# Swaps in an antibody Fv against a thiamine-binding protein

The target is a thiamine-binding protein domain-containing protein from Bacillaceae.

Target sequence: MALLEISVAPIGTTQTSMSHFVTNAIRLAEKEGFKYHVGPTSTVFEGDVDELFELARDIHTGALKNGSDRVVTNIKIEDREDNALTIDGQVNEVKRSIG

Starting Fv, numbered sequentially along each chain: VH: QVQLQQPGAELVKPGASVKLSCKASGYTFTDYLMHWVKQRPGRGLEWIGRIDPEDDDIKYNEKFKSKATLTVDKPSSTAYMQLSSLTSEDSAVYYCARGLLFGEPGFDYWGQGTTVTVSS VL: QAVVTQESALTTSPGETVTLTCRSSTGIVPTSNYANWVQEKPDHLFTGLIGGTSNRVPGVPARFSGSLIGNKAALTITGAQTEDEAIYFCALLRPSIWVFGGGTKLTVL

Co-folded model of the target and the binder:
Amino acid sequence: MALLEISVAPIGTTQTSMSHFVTNAIRLAEKEGFKYHVGPTSTVFEGDVDELFELARDIHTGALKNGSDRVVTNIKIEDREDNALTIDGQVNEVKRSIG
Amino acid sequence: QVQLQQPGAELVKPGASVKLSCKASGYTFTDYLMHWVKQRPGRGLEWIGRIDPEDDDIKYNEKFKSKATLTVDKPSSTAYMQLSSLTSEDSAVYYCARGLLFGEPGFDYWGQGTTVTVSS
Amino acid sequence: QAVVTQESALTTSPGETVTLTCRSSTGIVPTSNYANWVQEKPDHLFTGLIGGTSNRVPGVPARFSGSLIGNKAALTITGAQTEDEAIYFCALLRPSIWVFGGGTKLTVL
Repeated sequence: MALLEISVAPIGTTQTSMSHFVTNAIRLAEKEGFKYHVGPTSTVFEGDVDELFELARDIHTGALKNGSDRVVTNIKIEDREDNALTIDGQVNEVKRSIG
Repeated sequence: QVQLQQPGAELVKPGASVKLSCKASGYTFTDYLMHWVKQRPGRGLEWIGRIDPEDDDIKYNEKFKSKATLTVDKPSSTAYMQLSSLTSEDSAVYYCARGLLFGEPGFDYWGQGTTVTVSS
Repeated sequence: QAVVTQESALTTSPGETVTLTCRSSTGIVPTSNYANWVQEKPDHLFTGLIGGTSNRVPGVPARFSGSLIGNKAALTITGAQTEDEAIYFCALLRPSIWVFGGGTKLTVL
């Protein structure tokens, strides 16, 4: 189990809000059964690595179909072979360290 | 007040096609998915697929890809499933079920089902 | 191809707590996957109970709760009533495809 952090920046649109791109990504992820967390500059998803790459591709292509001719997508995948990563697990580890 | 209306029965001949309807009311049709489920006696439930009325995004169970075709008519808030090349294996009760979004995925409201009987 | 397994039948009594379980043949029910619980009563009357593993559908009595227990999804009925006699299906979302279990016949005597 891995984490995908993704952000999508449409280029050449007059729309300044990112909210409809985030909402569309969440709708897609929920249809596919991904657990997620919406952050201020990115969204994080849990899944197997292969599924997360497919999700990232689908989010990117969906942004192009939603009226932008150019899109920049930032993708970070965090994976560990010795431990499963979850959104709650990462947050709880930091909370315990702060103490 | 959420309702999913389905016809009660369809009697069809082998080799024919049938188009099943699911008329939704009491909610905003495009805010939820529509799922289709097959039930045969002793076989439990089989998920056929779902359609997103917002953008016509469809996902099929691989078993049903060549059998079922899902569509929606947004103005009438109606979902359709066409079953093609009917055989006795297609005799079953077919349900539509509303799919939850923006929270926790699942099925909340179900139609009462259409009984399809394929008989020569 | 994942198979979803449920108890075929369980018997309980009014007022008792009963737990139905649901597991995947591929092992642990992943925390990134969601479970759904549905009740079938006579004459094909289906009602959603639990979505997203633990979220009770509005209007469902509070005695129904969903959870993960170990490697399984679970439906717990706290204080079973005679009207809870029904068939209970779980469904697991396994990569983009819902798979139903075979159903658990709950008898309340």

All structures and binding effects here are computed, not measured.

## The heavy chain at target Arg27 and Lys31

Trial 1 is heavy L101T, at a CDR-H3 leucine that rests against target Arg27. Versus the baseline, the starting Fv, this variant is predicted to be the weaker binder. It yields no reliable pose, so the reason is a guess: threonine may be too short and polar to cover the arginine's aliphatic stem.

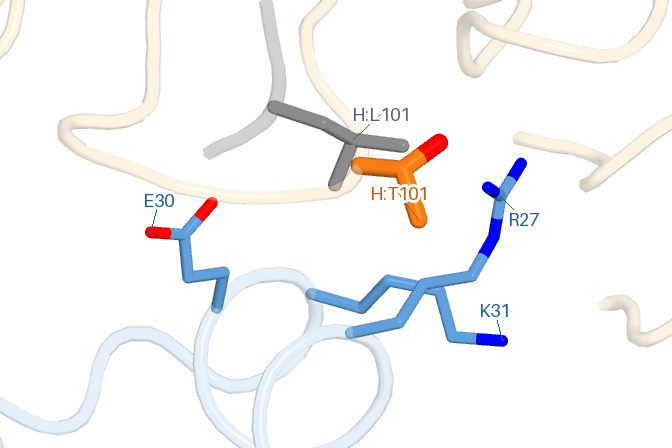
Heavy L101T overlaid on the baseline pose, with the old side chain gray, the new one orange, and target Arg27, Glu30 and Lys31 blue. Each close-up shows one of several predicted models, with close polar atoms joined by dashes; the text goes by what most predictions agree on, which may be fewer bonds.

Trial 2 is heavy D52P, replacing a CDR-H2 aspartate that forms salt bridges with target Arg27 and Lys31. Bearing this swap, the Fv is predicted to bind far less strongly. The complex cannot be placed with confidence. Proline cannot pair with either positive charge and may also distort the loop.

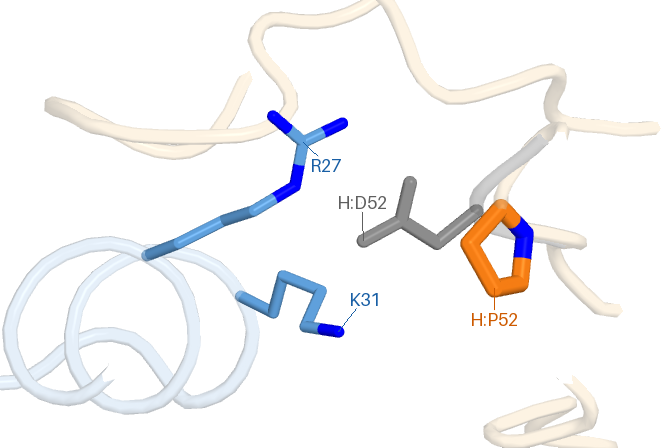
Heavy D52P overlaid on the baseline pose, beside target Arg27 and Lys31.

## Both chains along the target loop from Lys31 to Lys35

Trial 3 is light Y34V/L93F. Light Tyr34 lies across target Gly33, Phe34 and Lys35 and hydrogen-bonds to the Phe34 backbone, while light Leu93 meets target Gly33. The pair makes predicted binding weaker. No dependable pose emerges. Valine's short reach or phenylalanine's bulk could be responsible.

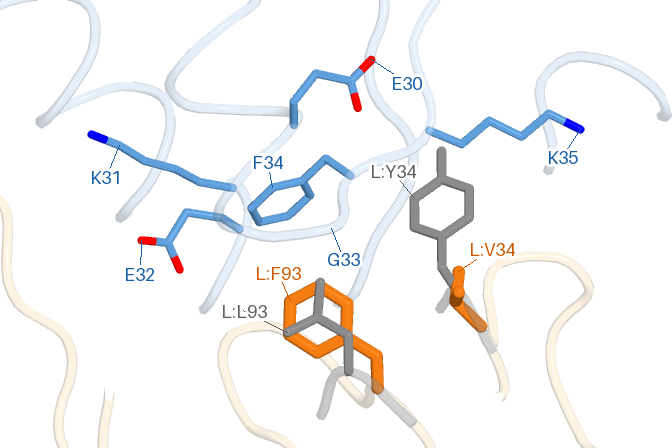
Light Y34V/L93F beside the target stretch from Glu30 to Lys35.

Trial 4 is heavy L33K, at a leucine that leans on target Lys31. Versus the baseline, the variant is expected to be much the weaker binder. Its placement is uncertain, but a positive charge beside both target Lys31 and heavy Arg50 is plausibly repelled.

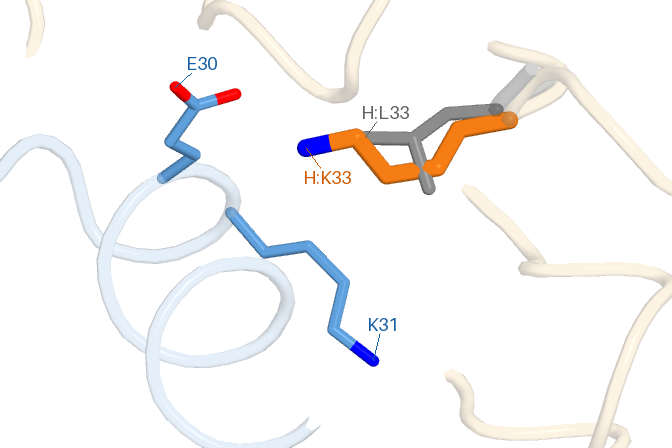
Heavy L33K overlaid on the baseline pose, near target Glu30 and Lys31.

Trial 5 combines heavy P105V with light S96G. The proline grazes target Glu30, and the serine touches and hydrogen-bonds to target Glu32. Bearing both swaps, the Fv is predicted to bind more strongly, and it becomes the baseline. Heavy Val105 settles against target Glu30, light Gly96 makes a main-chain hydrogen bond with the target Glu32 backbone, and heavy Lys59 gains a salt bridge to that glutamate. Fuller packing, a closer backbone fit or both may explain the gain.

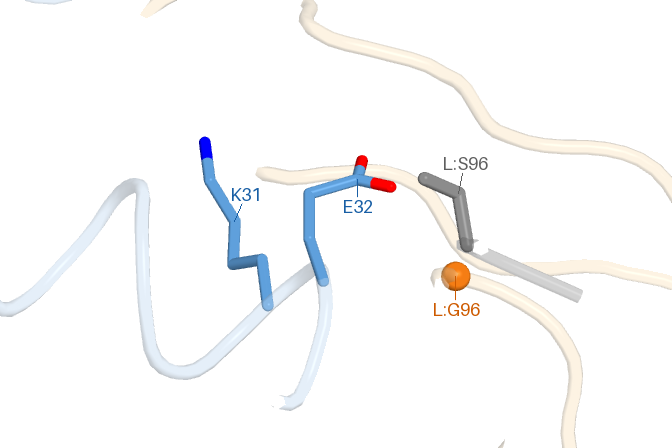
Light S96G beside target Lys31 and Glu32.

## The heavy loops and CDR-L1 around the target helix

Trial 6 combines heavy D31N/Y32I/F102L with light P30A. Heavy Asp31 and Tyr32 brush target Arg27, and light Pro30 has no lasting contact. Heavy Phe102 covers target Thr23, Ile26 and Arg27, and its backbone hydrogen-bonds to target Glu30. These swaps make computed binding weaker. The pose shifts, none of the new residues holds a contact, and heavy Gly103 and Val105 let go of target Glu30. Losing the phenyl ring is a likely cause, though it is not isolated.

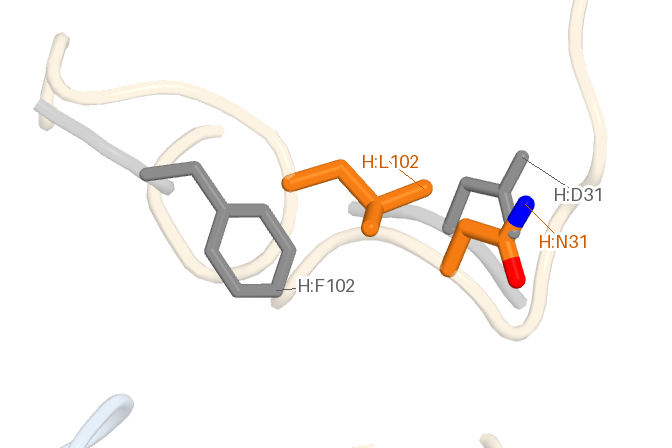
Heavy D31N/F102L, with the baseline overlaid on the new pose and no target residue near enough to draw.

Trial 7 combines heavy D57E with light Y34Q. The aspartate pairs with target Lys31. The tyrosine now touches target Glu30, Gly33 and Phe34, and keeps its hydrogen bond. Versus the baseline, this variant is modelled as the weaker binder. Heavy Glu57 retains the salt bridge but approaches the like charge of target Glu32. Light Gln34 only skims target Gly33, and heavy Phe102 loses its packing on the helix. Both repulsion and lost aromatic surface could contribute.

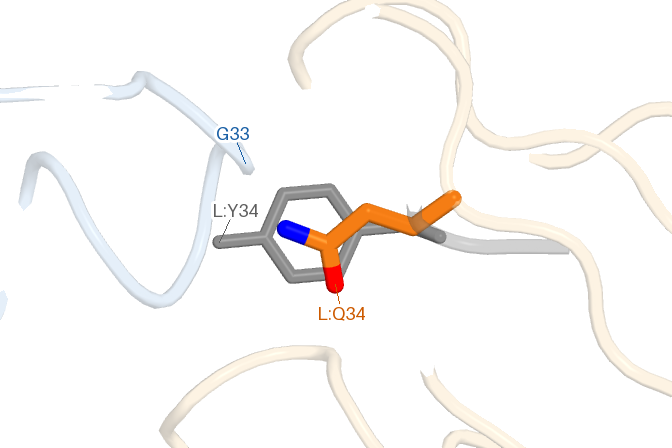
Light Y34Q near target Gly33, with the baseline overlaid on the new pose.

Trial 8 combines heavy L101K with light Y34F, changing the leucine on target Arg27 and the tyrosine bonded to target Phe34. Bearing these swaps, the Fv is expected to bind far less strongly. There is no trustworthy pose to inspect. Lysine may repel the arginine, and phenylalanine lacks the hydrogen-bonding hydroxyl, but their effects cannot be separated.

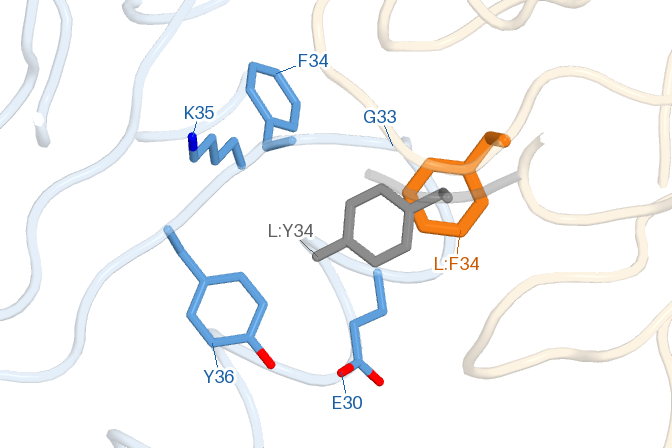
Light Y34F with target Glu30 and Gly33 through Tyr36.

## CDR-L3 at the acidic patch, and the heavy loops alongside

Trial 9 is light P95L, at a proline that sits against target Glu51. The swap makes predicted binding stronger and joins the baseline. Light Leu95 keeps that contact and adds a main-chain hydrogen bond with the target Glu32 backbone. Light Arg94 gains salt bridges to target Asp48 and Glu51, while heavy Arg50 and Lys59 lose theirs to target Glu32. Replacing proline frees a backbone NH and relaxes the loop, which probably lets it fit this acidic patch.

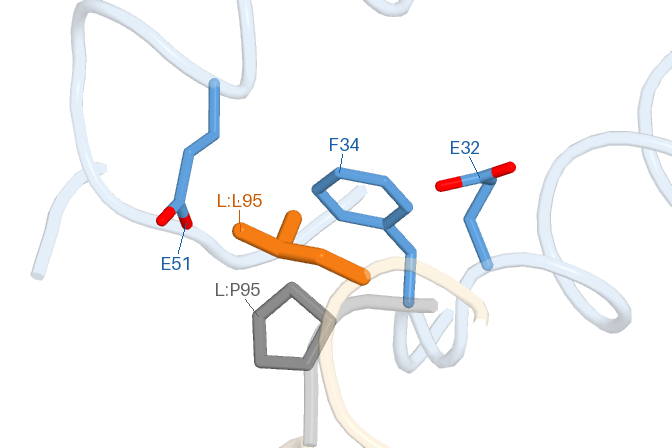
Light P95L among target Glu32, Phe34 and Glu51.

Trial 10 combines heavy F102T/V105P with light L93G/R94K. Heavy Phe102 and Val105 hold the target helix between Thr23 and Glu30. Light Leu93 touches target Glu32 and Gly33, and light Arg94 bridges target Asp48 and Glu51. Versus the baseline, the variant is predicted to be the weaker binder. In a shifted pose, heavy Thr102 touches only target Glu30, heavy Pro105 and light Gly93 make no stable contact, and light Lys94 reaches only target Glu51. The smaller side chains seem to give up too much surface.

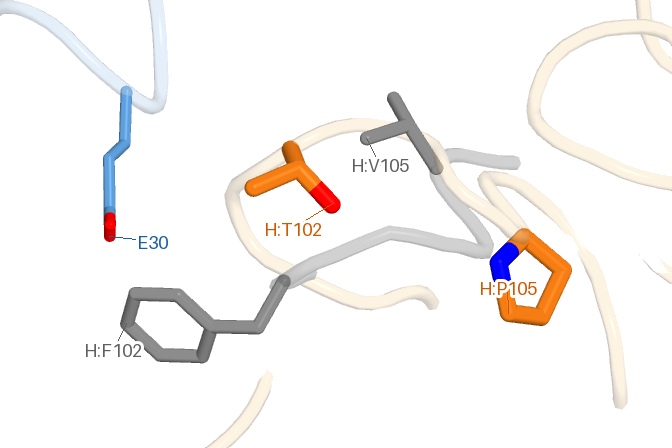
Heavy F102T/V105P near target Glu30, with the baseline overlaid on the new pose.

Trial 11 combines heavy E54Y/V105P with light L95P/W98Y. Heavy Glu54 rests on target Arg27 and heavy Val105 on target Glu30. Light Leu95 engages target Glu32 and Glu51, while light Trp98 has no regular partner. Bearing these swaps, the Fv is computed to bind less strongly. Heavy Tyr54 still meets the arginine, but heavy Pro105 only grazes target Glu30. Light Pro95 lacks the backbone bond, and light Arg94 loses target Asp48. The restored prolines are plausible causes, even though heavy Arg50 and Lys59 regain their salt bridges.

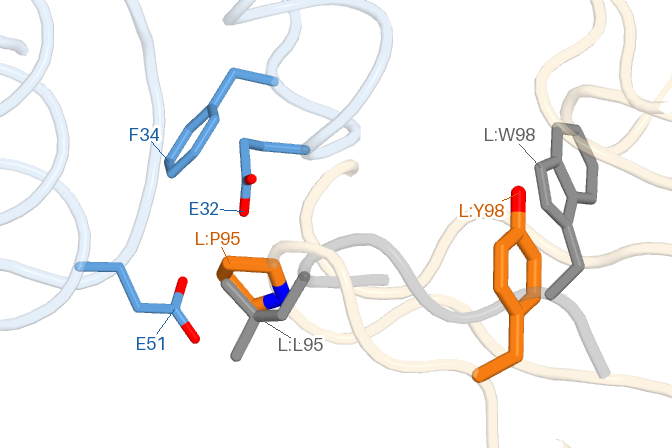
Light L95P/W98Y with target Glu32, Phe34 and Glu51.

## Around target Arg27 and the light-chain rim

Trial 12 is heavy Y32F/L101A. Both old residues meet target Arg27, the tyrosine only faintly. The pair makes modelled binding far weaker. Heavy Phe32 has no persistent contact, and heavy Ala101 merely skims target Arg27, Glu30 and Lys31. Heavy Phe102 loses target Thr23 and its hydrogen bond to target Glu30. Together with the threonine and lysine variants, this suggests that heavy position 101 needs nonpolar bulk to seat CDR-H3.

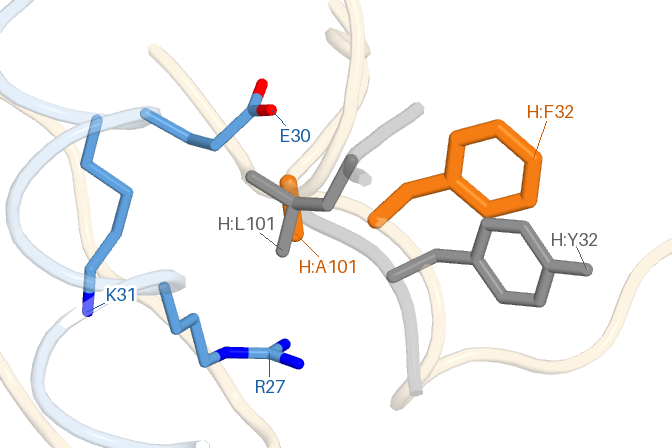
Heavy Y32F/L101A with target Arg27, Glu30 and Lys31.

Trial 13 combines heavy E54G/E104M with light P30L/T31D. Heavy Glu54 lies on target Arg27, and heavy Glu104 has no lasting contact. Light Pro30 brushes target Met1, and light Thr31 hydrogen-bonds to target Glu46. Versus the baseline, this variant is predicted to be the stronger binder, and all four swaps carry forward. Light Asp31 now sits against target Lys35 in a salt bridge, despite nearby target Asp88, and light Ser32 gains contact with target Phe34. The other new residues touch little or nothing. The salt bridge is the most visible explanation, but no swap is tested alone.

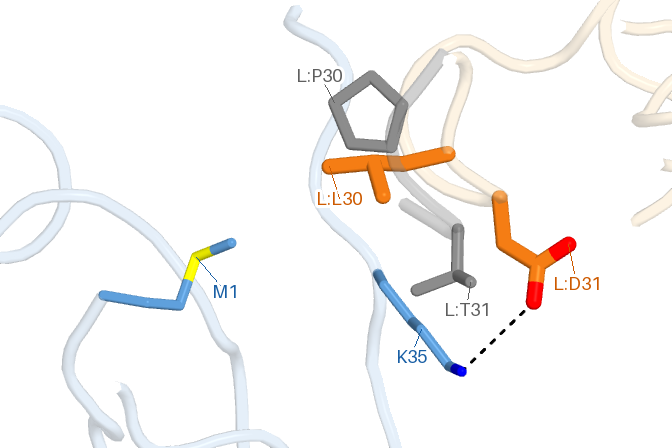
Light P30L/T31D near target Met1 and Lys35, with the previous baseline overlaid on the new pose.

Trial 14 combines heavy F102W with light S32L/L93I/G96D. Heavy Phe102 covers the target helix, while light Ser32, Leu93 and Gly96 line the target from Glu32 to Phe34. Bearing these swaps, the Fv is predicted to bind far less strongly. Heavy Trp102 and light Ile93 preserve the old contacts and light Leu32 adds some, so those contacts do not explain the drop. Light Asp96, however, puts negative charge against target Glu32, light Leu95 loses its backbone bond, and light Arg94 loses target Asp48. Repulsion may be unsettling CDR-L3.

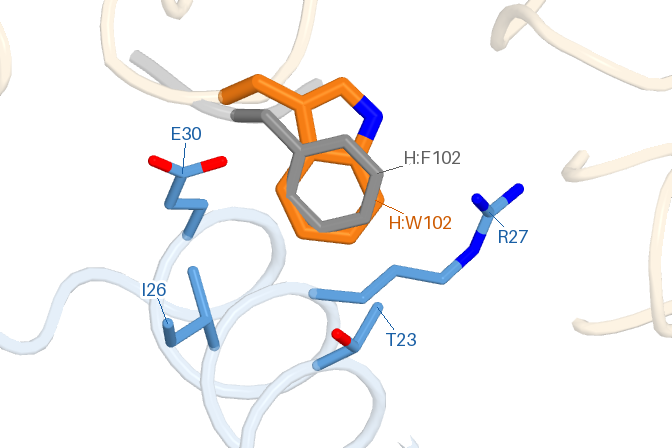
Heavy F102W against target Thr23, Ile26, Arg27 and Glu30.

Trial 15 is light L95P/W98Y. The leucine bonds to the target Glu32 backbone and touches target Glu51, while the tryptophan has no consistent contact. The pair makes predicted binding weaker. Light Pro95 scarcely reaches either glutamate, light Tyr98 gains no partner, and light Arg94 loses its salt bridges. This mirrors trial 9 and points to the proline, though a structural role for the tryptophan remains possible.

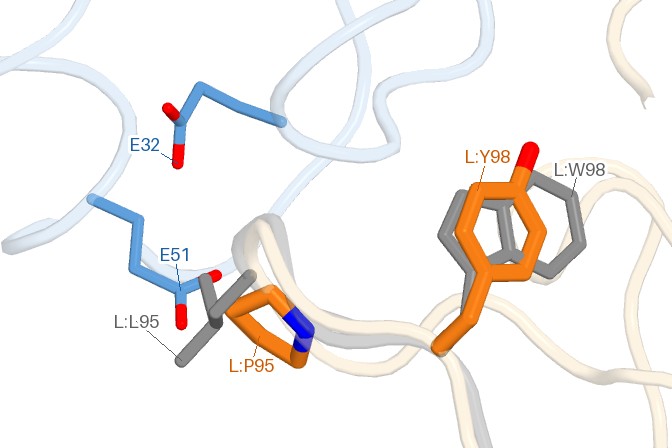
Light L95P/W98Y with target Glu32 and Glu51.

## The whole interface

The best design is the trial 13 variant, carrying heavy E54G/E104M/P105V and light P30L/T31D/P95L/S96G. Its interface is confidently modelled, and it is predicted to bind far more strongly than the starting Fv.

Final sequence: VH: QVQLQQPGAELVKPGASVKLSCKASGYTFTDYLMHWVKQRPGRGLEWIGRIDPGDDDIKYNEKFKSKATLTVDKPSSTAYMQLSSLTSEDSAVYYCARGLLFGMVGFDYWGQGTTVTVSS VL: QAVVTQESALTTSPGETVTLTCRSSTGIVLDSNYANWVQEKPDHLFTGLIGGTSNRVPGVPARFSGSLIGNKAALTITGAQTEDEAIYFCALLRLGIWVFGGGTKLTVL

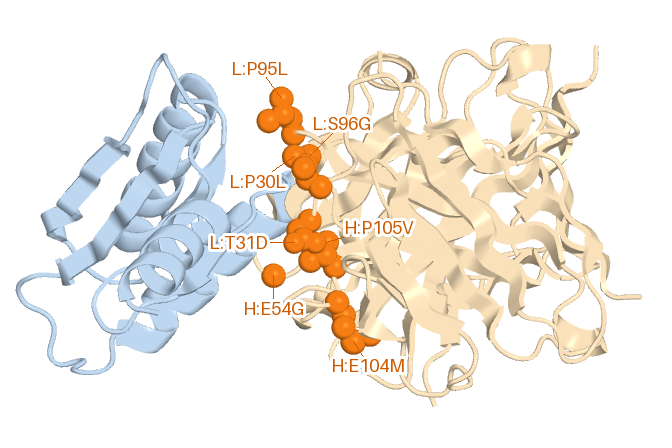
The final complex, with the target pale blue, the Fv pale orange and the changed side chains as orange spheres.

On the target helix, the predictions favor acidic partners for Arg27 and Lys31, supplied by heavy Asp52, Asp55 and Asp57. They also favor nonpolar packing from heavy Leu33, Leu101, Phe102 and Val105, with the CDR-H3 backbone hydrogen-bonded to target Glu30.

Along the following target loop, they favor light Tyr34, with both ring and hydroxyl, and an acid at light position 31 facing target Lys35. At the acidic patch, they favor light Arg94 reaching target Asp48 and Glu51, with light Leu95 and Gly96 presenting backbone to target Glu32.

The predictions disfavor lysine at heavy 33 or 101, smaller side chains at heavy 101 or 102, acids crowding target Glu32, and proline at heavy 52, light 95 and perhaps heavy 105. Only the preferences at heavy 33, 52 and 101 and light 95 rest on single swaps. The others are inferred from combined swaps and modelled contacts.